# Fitting a nanobody to a PemK/MazF family toxin

How does a binder grip a surface that mixes exposed backbone, charged side chains and nonpolar patches? Polar groups need partners to replace the water they lose, while hydrocarbon needs a close fit. This site on a bacterial type II toxin-antitoxin toxin of the PemK/MazF family poses both problems to a nanobody. All structures and binding outcomes here are computed predictions, not measurements.

Target sequence: MKTVNRGEVWMVDTPAGDKPFVVVSNQQRNRSLDTVLCARITTSPKRPSLPSVVPIEDRSGAVVGRVLCDDVLQLDKGQLLRRTAAFAPREMSRICDGLNAALACT

Starting nanobody: EVQLVESGGGLVQPGGSLRLSCAASGGGISYDIMGWFRQAPGKEREFVAAINRSDGSTAYADSVKGRFTISADNSKNTAYLQMNSLKPEDTAVYYCAKQLLGDYWDWGQGTLVTVSS

Predicted structure:
């Protein structure tokens, strides 16, 4: 079974072509099930500035993408084609804040 | 701070070898795909080689296959380009690059490789 970890960015084959998704589900779920929960990543500049839309910045401060925390999907691990990046824990905390903004769990 | 630091360029005779190094600085995101591009005087920048550090897969331009080898040391966050059997047409500024999330490349300052007698 493919190992897929929280914070990893994988390319997924979609009808619109290969697109990046970040794994947001907890590691116990990721190890136990054949599916993971992912948030869509976009490089389009057309997204509005919302708390649930988390910008990804390079070291220069330039925005290289946005995590759409209101666009969460369950994906089969087999749909994850290749890993292309991984977020540090601090960035995953920011993504978690975006998920809370989208879901209002607290 | 410097995101990509190239080293190892210099002057070498035809048939010689050089090894280029590219150290990547850490950040909030770690990018798996690193590579090399080059630009000769008066020419456009061209792809040379790439490696996906997560699985070791590689790609090469036809002009360098069999002579150049890309590799990575993930413990050092560094990619290497071993260049053998160098020819004068390999003379260029070599840029280390990383592939960003939108399939765009970001690259460093470059290191000059000159192949001449």
């Amino acid at each position: 079974m493919k190992t897929v970890n929280r914070g990893e960015v994988w390319m997924v084959d979609t009808p619109a072509g290969d697109k990046p998704f970040v794994v947001v589900s907890n590691q116990q779920r990721n190890r136990s099930l054949d599916t993971v929960l992912c948030a869509r990543i976009t490089t389009s500049p057309k997204r509005p500035s919302l708390p649930s839309v988390v910008p990804i910045e390079d070291r220069s401060g330039a925005v290289v993408g946005r995590v759409l925390c209101d666009d969460v999907l369950q994906l089969d691990k087999g749909q994850l084609l290749r890993r292309t990046a991984a977020f540090a824990p601090r960035e995953m905390s920011r993504i978690c804040d975006g998920l809370n903004a989208a879901l209002a769990c607290t | 701070e410097v995101q990509l630091v190239e080293s190892g360029g210099g002057l070498v005779q035809p048939g010689g070898s050089l090894r280029l190094s590219c150290a990547a600085s850490g950040g909030g995101i770690s990018y798996d795909i690193m590579g090399w591009f080059r630009q000769a005087p008066g020419k456009e920048r061209e792809f040379v080689a790439a490696i996906n550090r997560s699985d070791g897969s590689t790609a090469y331009a036809d002009s360098v296959k069999g002579r150049f080898t890309i590799s990575a040391d993930n413990s050092k966050n560094t990619a290497y380009l071993q260049m053998n059997s160098l020819k004068p047409e390999d003379t260029a500024v070599y840029y280390c690059a990383k592939q960003l999330l939108g399939d765009y490349w970001d690259w460093g300052q470059g290191t000059l490789v000159t192949v001449s007698s």

Numbering runs sequentially along each chain, without an antibody scheme. Initially, the nanobody's CDR1 loop lies along target residues T84 to A88, CDR2 meets R83, and CDR3 reaches I56. Each step mutates the reference, meaning the best design so far.

## D32F and I33V

Can the D32F/I33V variant out-bind the reference? Yes, it is predicted to.

In CDR1, D32 forms a salt bridge with target R83 and hydrogen-bonds to the backbone of T84 and A85. F32 keeps only the backbone-to-backbone bond with T84, but packs along R83 through A86. V33 also settles against T84, which I33 only grazes. Packing seems to outweigh the lost polar contacts, though neither mutation can take sole credit. Both carry forward.

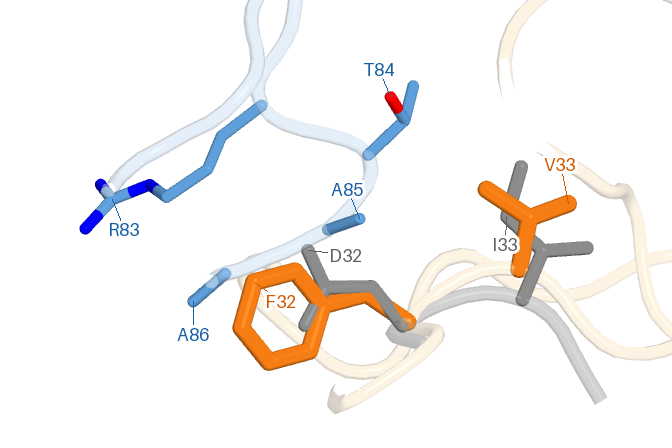
D32F and I33V beside target R83 to A86, with old side chains gray, new ones orange and target residues blue. The close-ups each come from a single predicted structure, whose polar contacts are dashed; only those that persist from model to model count as bonds in the text.

## G26L and N52E

Could G26L with N52E boost affinity? No, predicted binding drops sharply.

In the reference, G26 of CDR1 brushes target R59, and N52 of CDR2 hydrogen-bonds to the R83 backbone. The variant cannot be placed reliably, so its contacts are unknown. Glutamate lacks asparagine's side-chain hydrogen-bond donor, but replacing the flexible glycine could also matter.

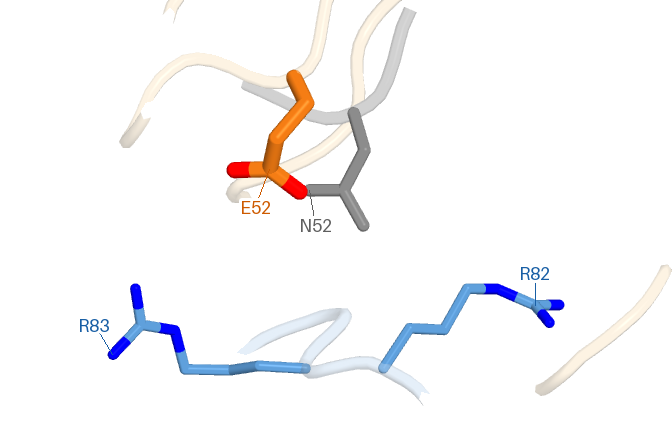
N52E near target R82 and R83.

## Y104N

Does Y104N compromise recognition? No, predicted recognition improves.

Y104 in CDR3 packs against target T43, whereas the smaller, polar N104 hardly reaches it. Reduced contact does not itself explain the gain; perhaps the loop sits more easily without the ring. N104 joins the reference.

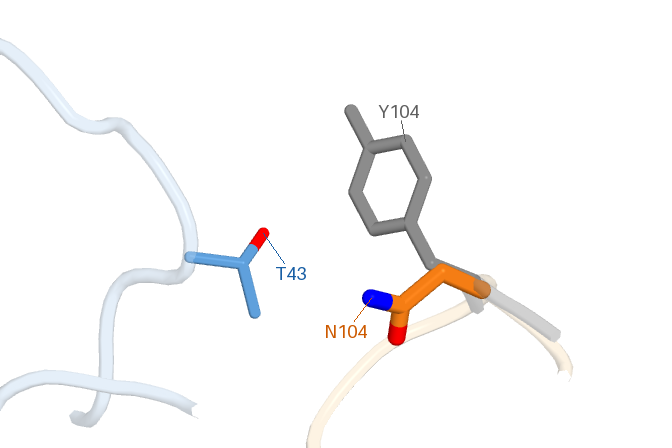
Y104N beside target T43.

## Y31L

How does binding shift, if at all, with Y31L? The prediction moves downward.

Y31 in CDR1 lightly touches target V64, T84 and A85, and leucine retains only the latter two. Binder I29 gains packing on A85, but L101 loses V64 and F87. The tyrosine may help position neighboring side chains despite its own faint contacts.

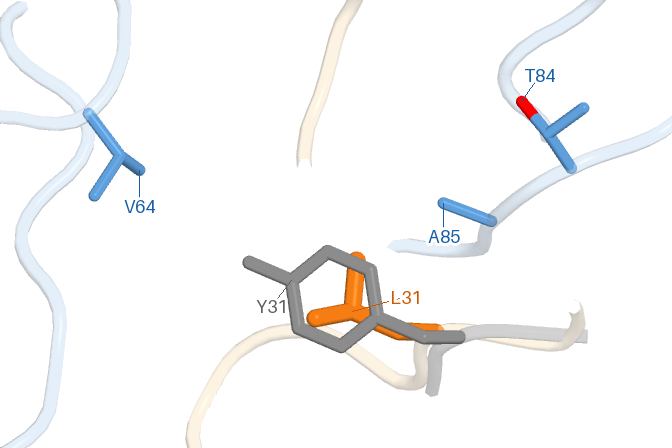
Y31L with target V64, T84 and A85.

## V33Q and L101A

Can the V33Q/L101A variant outdo the reference? No, it falls far short in the prediction.

Q33 still packs on target T84. In CDR3, however, L101 covers the nonpolar I41, I56, V64 and F87, while alanine packs only on P20. Binder D106 also approaches the like-charged target D58, and new contacts from Q3 and L100 do not rescue the design. Lost hydrophobic burial is a plausible cause, although V33Q may contribute.

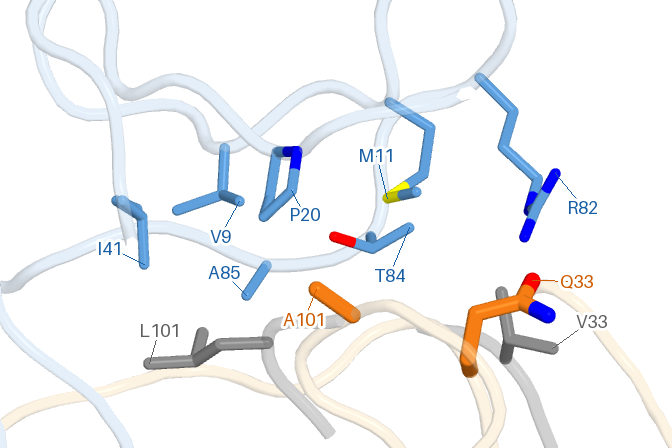
L101A and V33Q among target residues including P20, I41 and T84.

## S54G

Could S54G strengthen binding? No, it likely weakens it in the model.

S54 in CDR2 packs on target R83 and hydrogen-bonds to its backbone. Glycine offers a backbone hydrogen bond to R83 but no packing, and binder F32 loses contact with A86. Serine's small polar side chain may steady this end of the interface.

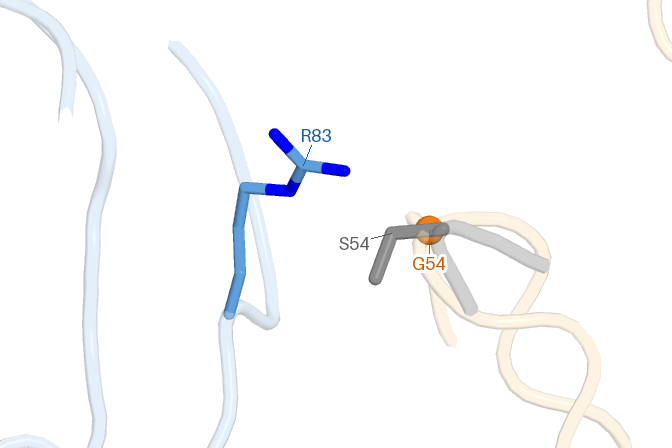
S54G beside target R83.

## G28W and Y31L

Do G28W and Y31L compromise recognition? Yes, predicted recognition suffers severely.

G28 in CDR1 skims target R59, A86, A88 and E91. Tryptophan packs on E57 and E91 and hydrogen-bonds to the E57 backbone. L31 again misses V64, while binder I29 gains A85 and L101 loses F87. The drop exceeds that of Y31L alone, suggesting that the bulky ring costs more here than its contacts return.

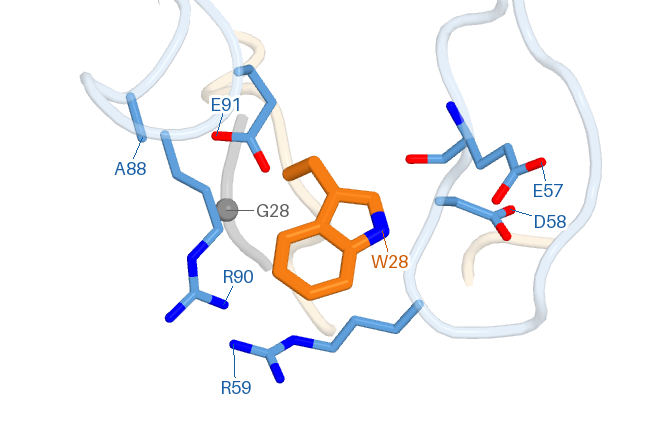
G28W near target residues including E57, R59, A88 and E91.

## F32V and G102Y

Which way does binding shift with F32V and G102Y? Steeply downward, by prediction.

Valine removes the ring lying along target R83 to A86, while tyrosine adds bulk in CDR3 where G102 just reaches P20. No dependable binding arrangement emerges, so the two effects cannot be separated.

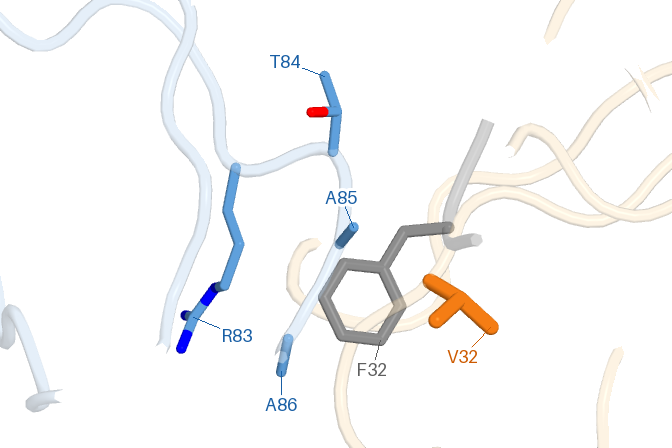
F32V beside target R83 to A86.

## F32W and S54H

Can the F32W/S54H variant beat the reference? No, its predicted binding falls short.

W32 preserves phenylalanine's contacts and adds packing on target E8. H54 still packs on R83 and hydrogen-bonds to it, though no longer to its backbone. The contacts offer no clear explanation; either larger side chain might fit less comfortably.

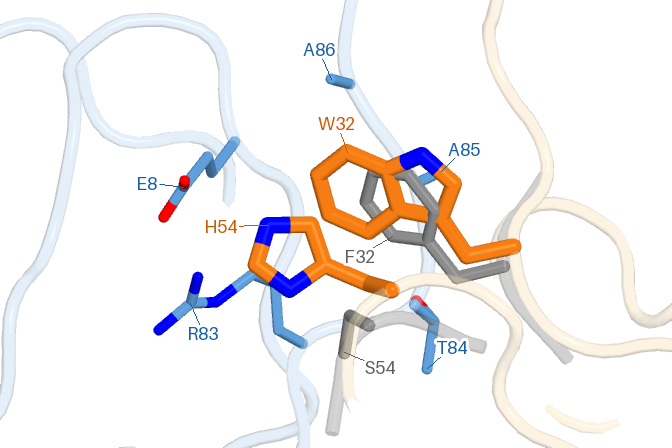
F32W and S54H with target E8 and R83 to A86.

## F32L

Could F32L raise affinity? No, predicted affinity declines.

Leucine keeps the backbone bond with target T84 and packs on R83 through A85, but misses A86. This single mutation suggests that hydrophobicity alone is insufficient: phenylalanine's longer, flat side chain seems to cover the strand better.

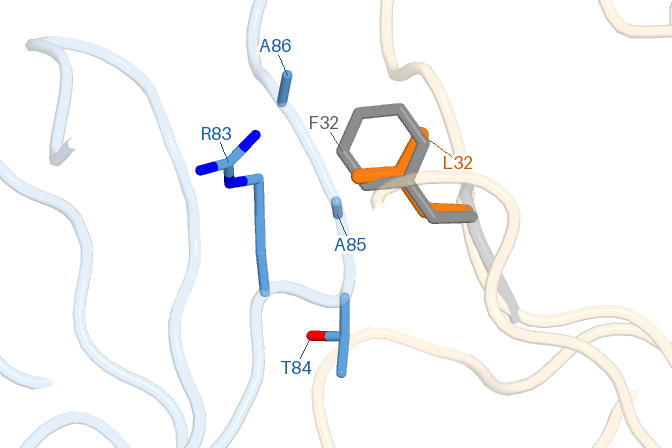
F32L beside target R83 to A86.

## F32L and N52Q

Do F32L and N52Q together impair recognition? Yes, the modelled loss is large.

The variant has no trustworthy placement, whereas F32L alone still docks. That implicates N52Q, at least alongside leucine. Glutamine keeps the amide but adds a carbon, possibly spoiling the geometry of N52's bond to the target R83 backbone.

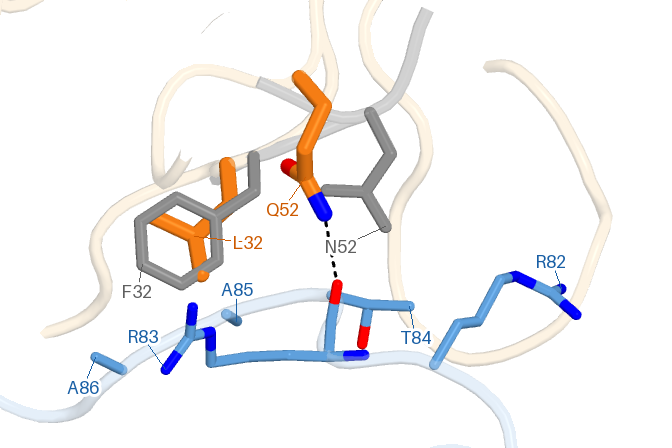
F32L and N52Q along target R82 to A86.

## I29V and G102R

What happens to binding with I29V and G102R? It is predicted to fall a long way.

V29 in CDR1 retains isoleucine's packing on target F87. R102 replaces glycine's light touch on P20 with a hydrogen bond to the D18 backbone, but brings positive charge near K19. Binder L101 trades F87 for T43, while L100 and W107 gain contacts. Repulsion and CDR3 rearrangement may be responsible, though I29V is not cleared.

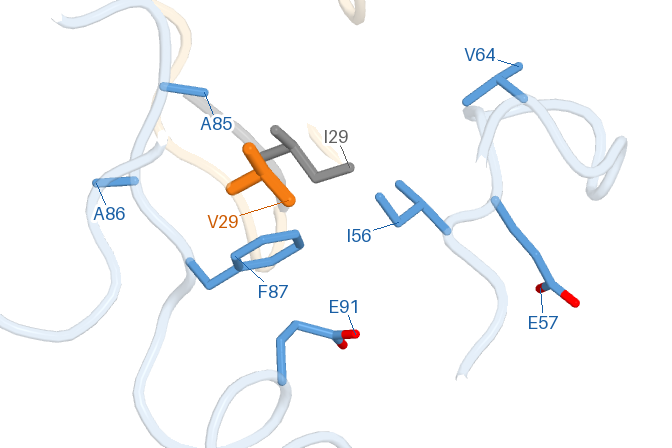
I29V among target residues including I56, V64 and F87.

## F32V and D103H

Can the F32V/D103H variant surpass the reference? No, it lags far behind in the prediction.

D103 in CDR3 only grazes target M11 and D18, whereas F32 packs extensively. The model cannot settle on a convincing complex. Both variants containing V32 behave this way, casting suspicion on the short, branched side chain without isolating it.

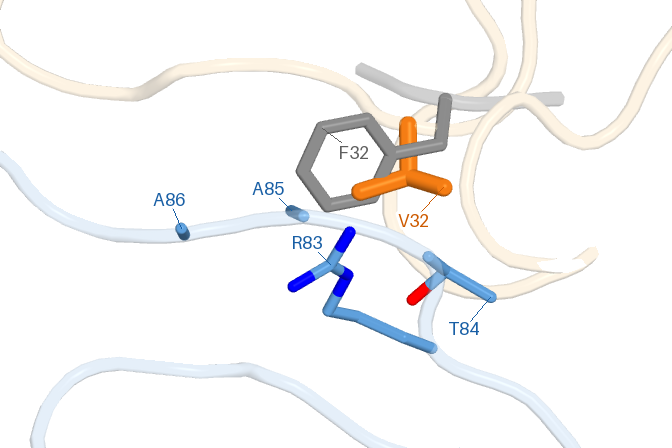
F32V against target R83 to A86.

## G27Q and V33Y

Could G27Q with V33Y tighten binding? No, it likely loosens it greatly, as modelled.

Q27 in CDR1, like glycine, scarcely meets target R59. Y33 keeps valine's packing on T84 and adds R82, which also gains a salt bridge with binder D103. These added contacts leave the decline unexplained.

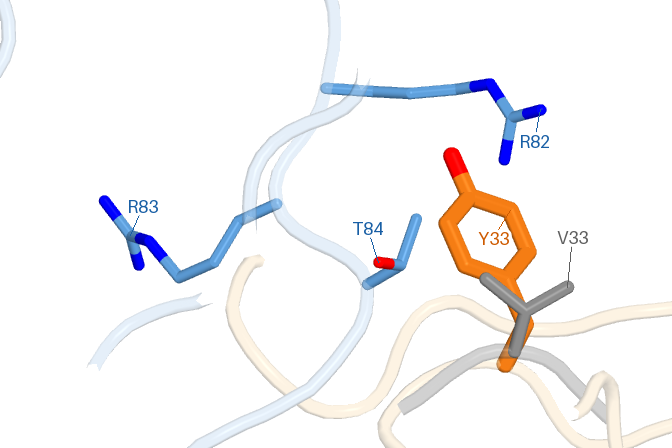
V33Y beside target R82, R83 and T84.

## I29F and D103T

Do I29F and D103T harm recognition? Yes, the predicted harm is substantial.

F29 extends packing from target F87 to I56 and A85, while T103 brushes T43 instead of M11 and D18. Binder Q3 gains R59, but L101 loses F87. The new ring may crowd the patch that CDR3 uses, although removing D103's charge could also matter.

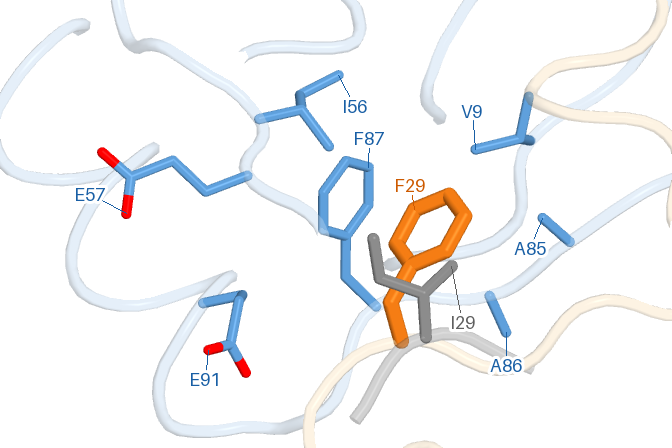
I29F among target residues including I56, A85 and F87.

## G27V and L101I

How does binding shift with G27V and L101I? The prediction moves upward.

V27 remains in only glancing contact with target R59. I101 keeps I41 and V64 but exchanges I56 and F87 for V9 and P20, so packing on F87 is evidently dispensable at this position. Isoleucine's branching may suit the patch better, or valine may stiffen CDR1. Both mutations are kept.

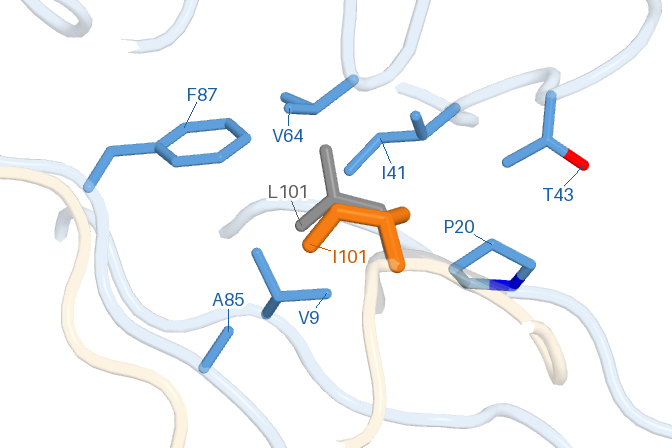
L101I among target residues including V9, P20, I41 and V64.

## What the target asks of a binder

The best design carries G27V, D32F, I33V, Y104N and L101I. Its predicted binding is far better than the starting nanobody's, with moderate confidence in the modelled interface.

Final nanobody: EVQLVESGGGLVQPGGSLRLSCAASGVGISYFVMGWFRQAPGKEREFVAAINRSDGSTAYADSVKGRFTISADNSKNTAYLQMNSLKPEDTAVYYCAKQLIGDNWDWGQGTLVTVSS

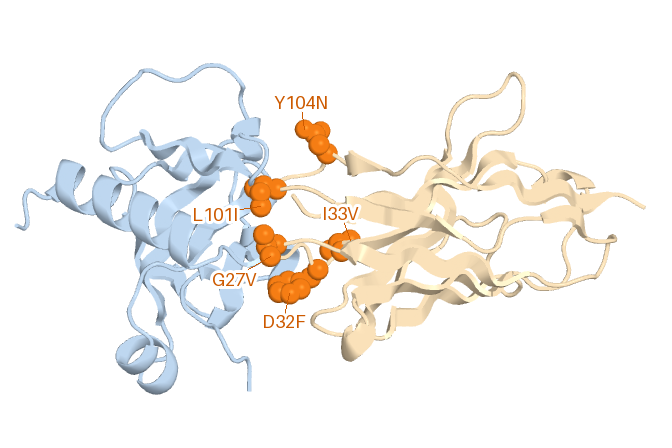
The final complex, with the target pale blue, the binder pale orange and side chains changed from the start as orange spheres.

The predictions favor a binder that follows the target's R83 to A86 strand, with backbone hydrogen bonds from S30 and F32. Position 32 suits phenylalanine, with a compact valine at 33 against T84. Short polar side chains, N52 and S54, suit the backbone of R83.

They also favor branched hydrocarbon on the nonpolar surface: binder I29 against target F87, and I101 against V9, P20, I41 and V64. Tyrosine is preferred to leucine at 31, and asparagine to tyrosine at 104.

The predictions discourage shrinking positions 32, 54 or 101, lengthening 52, and adding bulk at 28, 29, 33 or 102, though most of these warnings come from paired mutations. Like charges near target K19 or D58 deserve caution, even though the final binder's E1 sits near D58. Extra contacts alone are a poor guide, since several variants gain them and still lose predicted binding.